User: The target is the Tetracyclin repressor-like C-terminal group 31 domain-containing protein from Actinomycetes, possibly just one domain of it.

Target sequence: MSCAAEFELFLLAARDPALRRSTDRWLDALADFARQYTDDPDRVRAVVAAIDGLLLQALLTSRPPTATEFEAVLRTLLPQA

Starting minibinder: SSELAARFFERMLPVIAQGFRYAAENGDPEELRREIERYADLYANAFELDEEQRERVAELFRRFAEEDSEEALRELARLIREAAQ

Folding the sequences together gives this model.
């Protein structure tokens, strides 16, 4: 039926190896993107968490962040970018 | 200007395409159709695309589910870059 809630998506991934692998690929791509702009592993983790949070808002709420808001967050965390 | 955001959303296109191909081969067609619409909405909302542009994105995402298409990737990348200016 629906994977509408954020908790439901995480719970489904925990129980479904194929969904977990897709989630792992997604998170790896976020980290790889961040690593283009920083060698600091703590900053990489911060970017991944922030972007994942913004994407969840975009997919699960009625007020999705715009590209401008993504840009502002990315510039805050990746000032050399 | 949303140049860094545009680079991010472009970078994710191959990942999304791989996911749609996998789901087309292994998943529920109805769920795949809904995911395609969700991701089209994600891009359209991020870049404030109009409905014609949103439908174009959805069409190109449907092509990802059907075949590996470098043309679709290039077209989406161009649309994102233009929208981010």

Expert: All the structures and changes in binding discussed here are predictions, not measurements.

User: With the starting binder as the template, what does L to R at position 4 do?

Expert: Predicted affinity is far lower. The binder's L4, on its first helix, nestles against the target's F33, Y37, L74, R75 and A81. The variant has no reliable binding pose, plausibly because arginine brings charge into a largely hydrophobic site, beside another arginine.

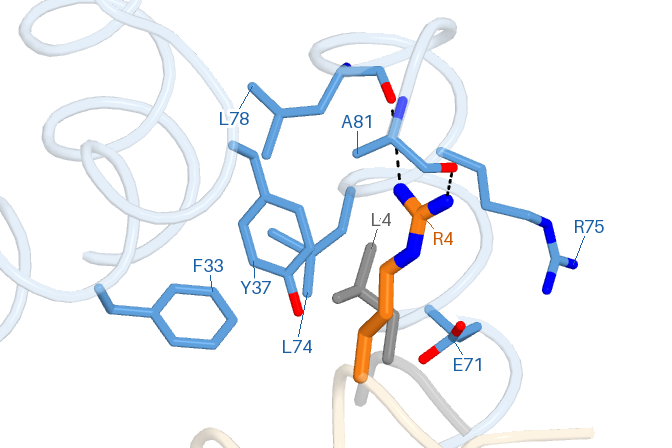
L to R at position 4 near the target's F33, Y37, L74 and R75, with the old side chain gray, the new one orange and target residues blue. Here and below, any dashes link polar atoms that lie close in one sampled model; the text follows the consensus of the predictions, so the two can differ.

User: What about A to D at position 46?

Expert: It underperforms badly in silico. A46, on the binder's second helix, makes a backbone-to-backbone hydrogen bond with the target's A67. With aspartate, no dependable pose emerges. Such a close approach may leave a carboxylate too little access to water.

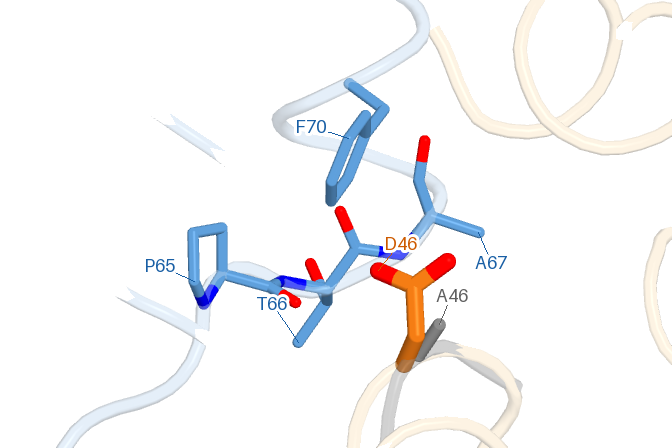
A to D at position 46, overlaid on the earlier pose, with the target's P65, T66, A67 and F70.

User: And R to K at position 34 with N to A at position 45?

Expert: The pair comes out behind in the prediction. Neither residue at binder position 34 touches the target consistently, and A45 rests on the target's P64 as N45 does. The contacts do not explain the loss.

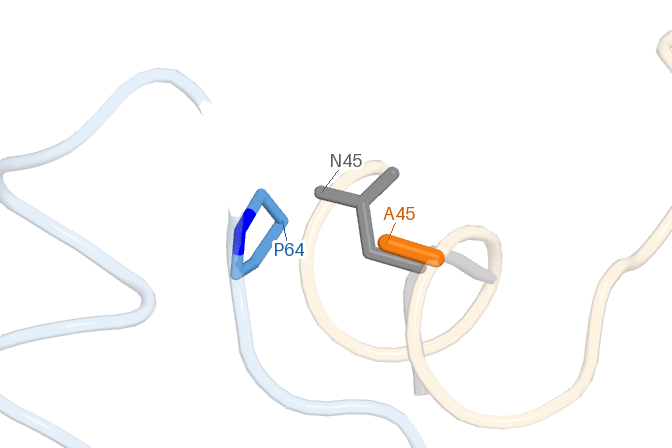
N to A at position 45 beside the target's P64.

User: How does L to M at position 4 fare alongside R to K at position 34?

Expert: Predicted affinity is lower. M4 keeps the target's Y37, L74 and R75 and picks up E71, but loses F33 and A81. Branched leucine may fit better, although K34, still without steady contact, could share the blame.

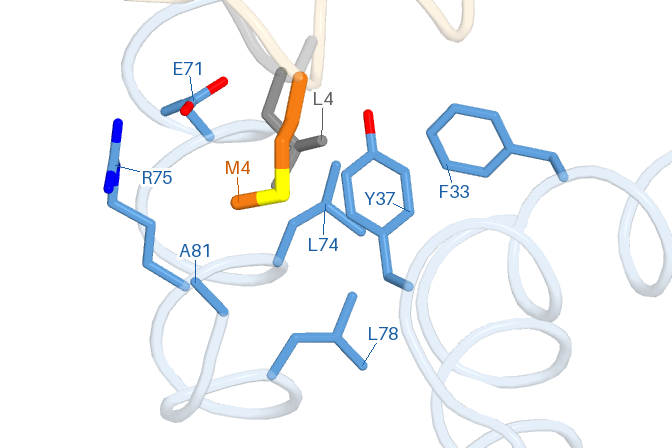
L to M at position 4 among the target's F33, Y37, E71, L74, R75 and A81.

User: What happens with R to M at position 38 and A to G at position 46?

Expert: This variant underperforms in silico. On the binder's second helix, M38 lies against the target's L59 as arginine does, and G46 keeps the backbone bond to the target's A67. Glycine tends to destabilize helices, but this trial alone cannot separate the mutations.

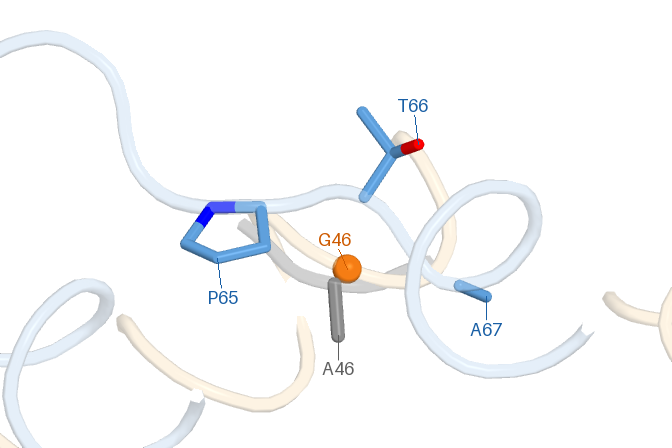
A to G at position 46 beside the target's P65, T66 and A67.

User: What of F to D at position 9 with Y to L at position 39?

Expert: They come out far behind in the prediction. The binder's F9 sits against the target's F70, while its Y39 has no steady contact, and the variant finds no convincing pose. Replacing an aromatic partner with a charge is the likelier cause, though it is not isolated.

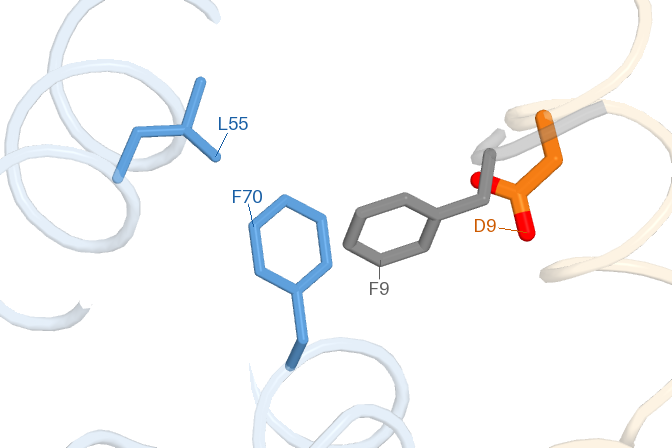
F to D at position 9 near the target's L55 and F70.

User: Suppose the binder takes F to W at position 8 and Y to F at position 22.

Expert: Its predicted affinity is lower. F8 occupies a hydrophobic patch formed by the target's L30, F33, I51 and L55; W8 keeps these and also reaches F70. F22 touches the target's A18 just as Y22 does. Tryptophan may be too bulky, or the lost hydroxyl may matter.

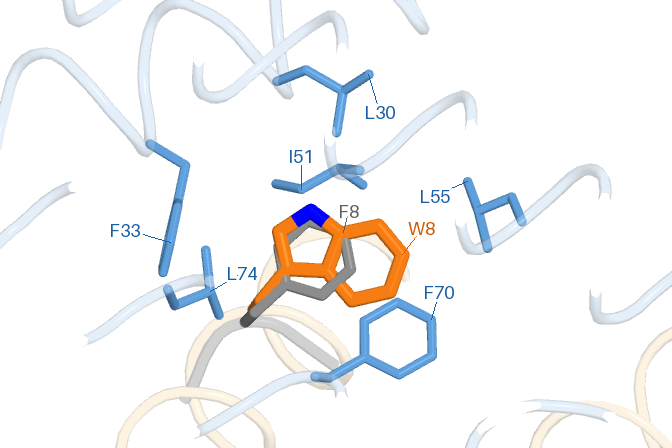
F to W at position 8 among the target's L30, F33, I51, L55 and F70.

User: What does R to M at position 38 do alone?

Expert: It outperforms the template in silico and is carried forward. The target partner is still L59, and an uncharged, hydrophobic side chain probably suits that leucine better. The gain comes despite the binder's Y22 leaving the target's A18. It also points to G46 as the liability in the earlier pairing.

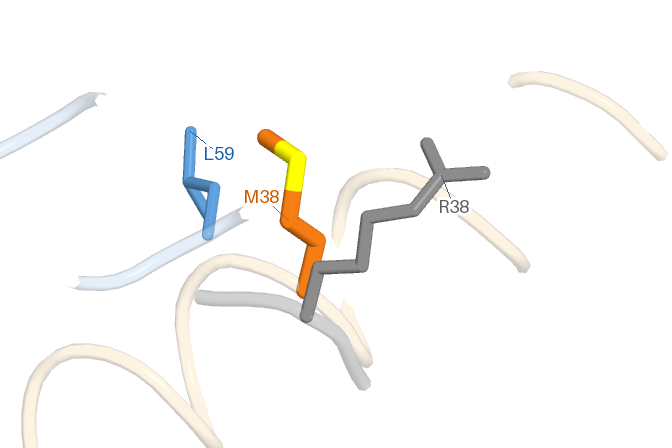
R to M at position 38 against the target's L59.

User: On that template, how about N to E at position 45 and E to Q at position 48?

Expert: The combination comes out behind in the prediction. E45 leaves the target's P64 for T66 and A67, hydrogen bonding to A67 and T68, while Q48, in a binder loop, loses E48's contact with T66. The pose shifts: the binder's E31 and E35 reach the target's A4, but its S2 and A5 leave A67 and its L4 leaves F33. The new bonds apparently do not compensate.

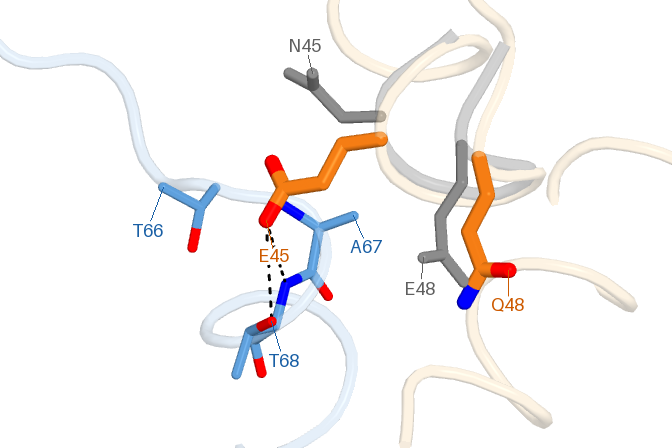
N to E at position 45 and E to Q at position 48, with the old binder overlaid on the new pose, near the target's T66, A67 and T68.

User: And A to D at position 5 plus V to N at position 15?

Expert: Predicted affinity is much lower, with no trustworthy pose. The binder's A5 tucks against the target's A67 and E71, so aspartate probably crowds the site and repels E71. The binder's V15 only grazes the target's W26 and A29, but its replacement may contribute.

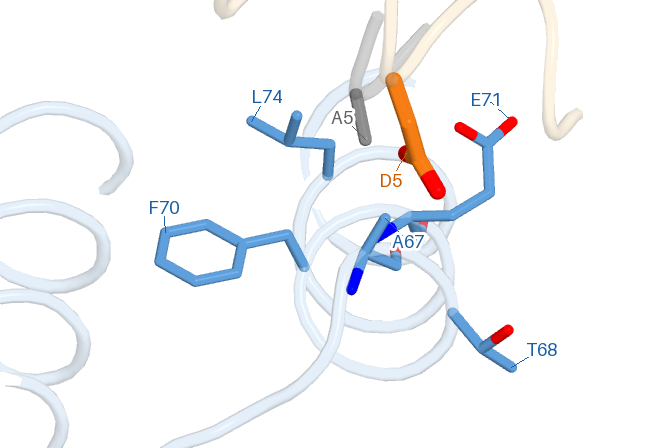
A to D at position 5, overlaid on the earlier pose, near the target's A67, F70 and E71.

User: What comes of S to N at position 2 with A to M at position 46?

Expert: This pair comes out ahead in the prediction and becomes the template. M46 keeps the backbone bond to the target's A67 and adds packing against P65, T66, A67 and F70. N2, near the binder's tip, keeps A67 and gains E71 but lacks serine's bond to the T68 backbone. Nearby, the binder's A5 trades the target's E71 for F70 in its packing, and L4 trades F33 for E71. Methionine filling empty space is an attractive explanation, though either mutation could be responsible.

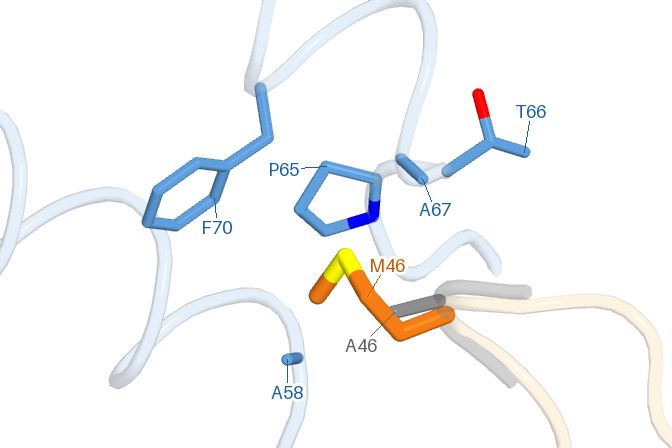
A to M at position 46 against the target's P65, T66, A67 and F70.

User: How do Y to S at position 22 and L to E at position 42 compare?

Expert: They underperform in silico. The binder's L42 covers the target's A58 and L59, whereas E42 makes no lasting contact. The binder's F8 and F9 also lose the target's L55, and its M38 loses L59. Position 22 is off the interface either way, so glutamate disrupting a hydrophobic cluster seems the likelier cause.

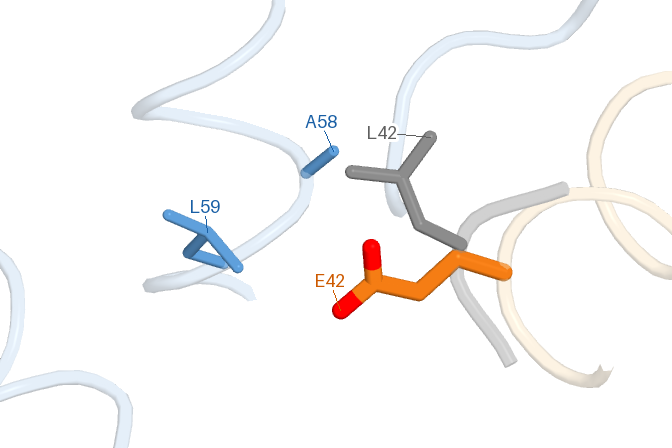
L to E at position 42 near the target's A58 and L59.

User: What about M to F at position 38 with N to D at position 45?

Expert: Predicted affinity is lower. F38 still meets the target's L59, but D45 only skims P64. The binder's L42 moves from L59 to P64, and its A5 loses the target's F70. Either the rigid ring or the new charge might unsettle the packing.

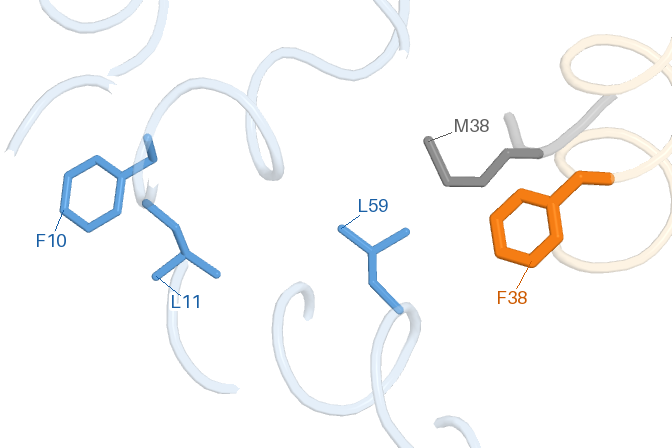
M to F at position 38 near the target's F10, L11 and L59.

User: And E to K at position 3?

Expert: Predicted affinity is about the same, so the template keeps E3. Both residues bond to the target's E71 through their backbone, which probably explains why reversing the charge matters little.

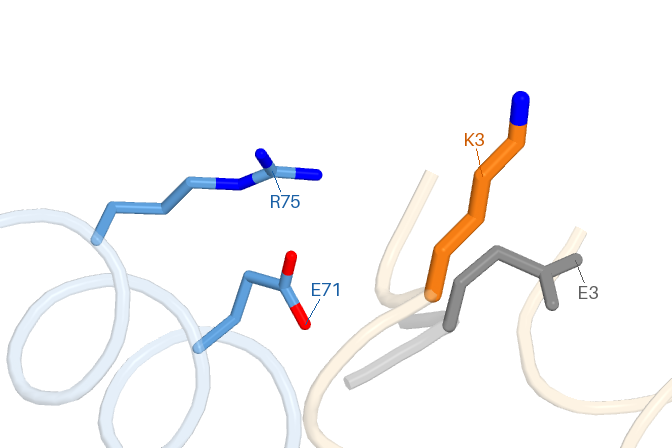
E to K at position 3 near the target's E71 and R75.

User: What does N to Y at position 2 do?

Expert: It comes out behind in the prediction. Y2 touches the target's A67 and E71, as N2 does. The binder's L4 shifts from E71 to the target's F33, A5 regains E71, and N45 loses the target's P64. The larger ring may nudge the binder into a poorer fit.

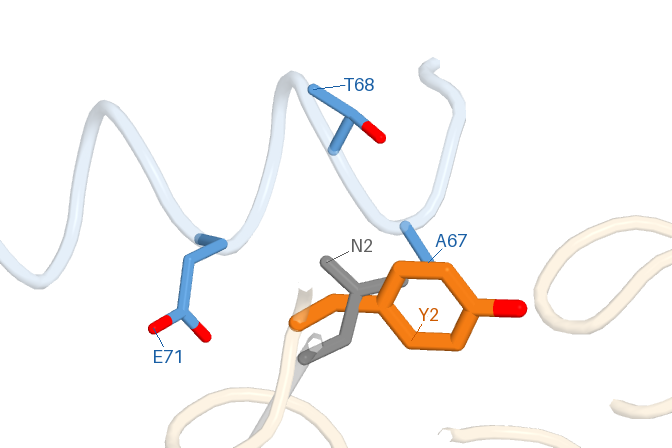
N to Y at position 2 beside the target's A67, T68 and E71.

User: How about R to H at position 11 with E to A at position 55?

Expert: The variant outperforms the template in silico, and both mutations are kept. The binder's R11 only brushes the target's A29, D32, F33 and Q36, whereas H11 settles against D32 and F33 and hydrogen bonds to the A29 backbone. The compact ring plausibly fits better. Binder position 55, on the third helix, has no steady target contact, though alanine could help indirectly.

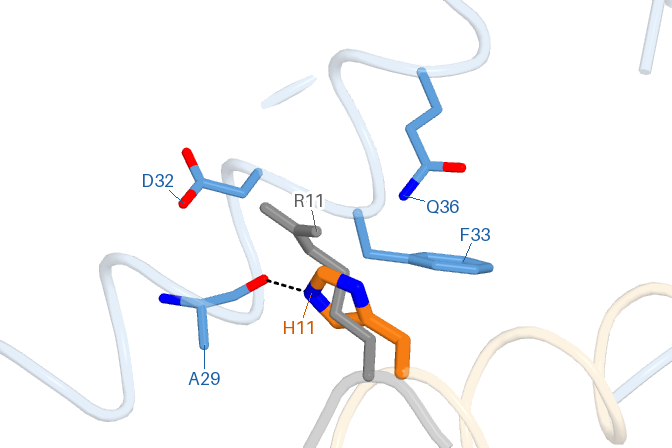
R to H at position 11 near the target's A29, D32, F33 and Q36.

User: What is the effect of L to Q at position 4?

Expert: Predicted affinity is lower. Q4 gains a hydrogen bond to the target's Y37 and keeps most of leucine's neighbors, but loses R75. That bond probably does not repay the cost of burying a polar amide.

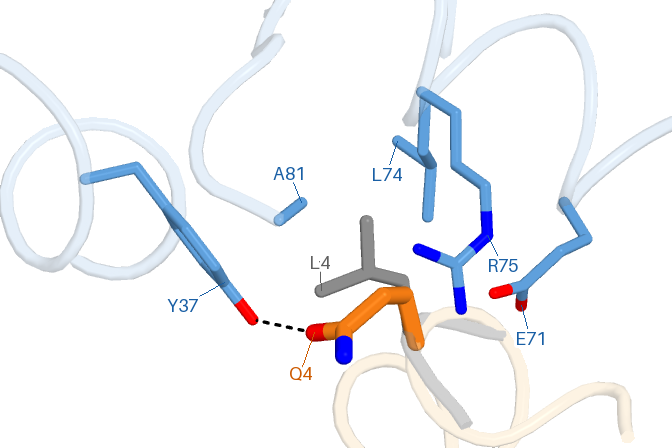
L to Q at position 4 among the target's Y37, E71, L74, R75 and A81.

User: And L to R at position 4 with M to A at position 46?

Expert: They underperform in silico, and the template stands. R4 has a pose this time and bonds to the backbone of the target's L78, but loses A81 and sits near the like-charged R75. A46 keeps its backbone bond while giving up methionine's packing, and the binder's A5 and F8 lose the target's F70. Both mutations plausibly hurt.

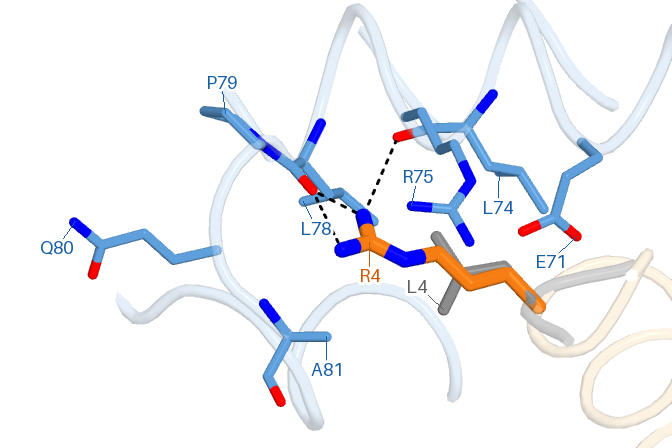
L to R at position 4 near the target's E71, L74, R75, L78 and A81.

User: Which design is best overall?

Expert: It is the template carrying S to N at position 2, R to H at position 11, R to M at position 38, A to M at position 46 and E to A at position 55. Its predicted affinity is far higher than the starting binder's, and its interface is modelled with confidence.

Final sequence: SNELAARFFEHMLPVIAQGFRYAAENGDPEELRREIEMYADLYANMFELDEEQRARVAELFRRFAEEDSEEALRELARLIREAAQ

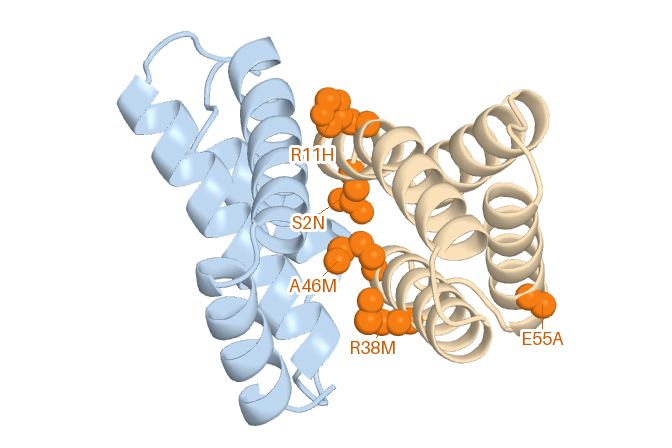
The final complex, with the target pale blue, the binder pale orange and side chains that differ from the start as orange spheres.

User: What does this target want from a binder?

Expert: The predictions favor hydrophobic packing from two helices, edged with hydrogen bonds. On the binder's first helix, that means leucine at 4 against the target's Y37, L74 and R75, a small alanine at 5, and phenylalanines at 8 and 9 against its L55 and F70. The binder's M12 covers the target's W26, A29 and L30, while R7 and H11 bond to the target's Y37 and A29, respectively.

On the second helix, they favor methionine at 38 against the target's L59, leucine at 42, and methionine at 46 against its P65, T66, A67 and F70, with the backbone bond to A67 preserved. Only the gain at 38 is shown by a lone mutation.

They disfavor arginine or glutamine at binder position 4, tyrosine at 2, and aspartate or glycine at 46. Paired mutations also caution against acidic residues at 5, 9, 42 and 45, and larger rings at 8 and 38. Extra contacts or hydrogen bonds alone do not guarantee higher predicted affinity.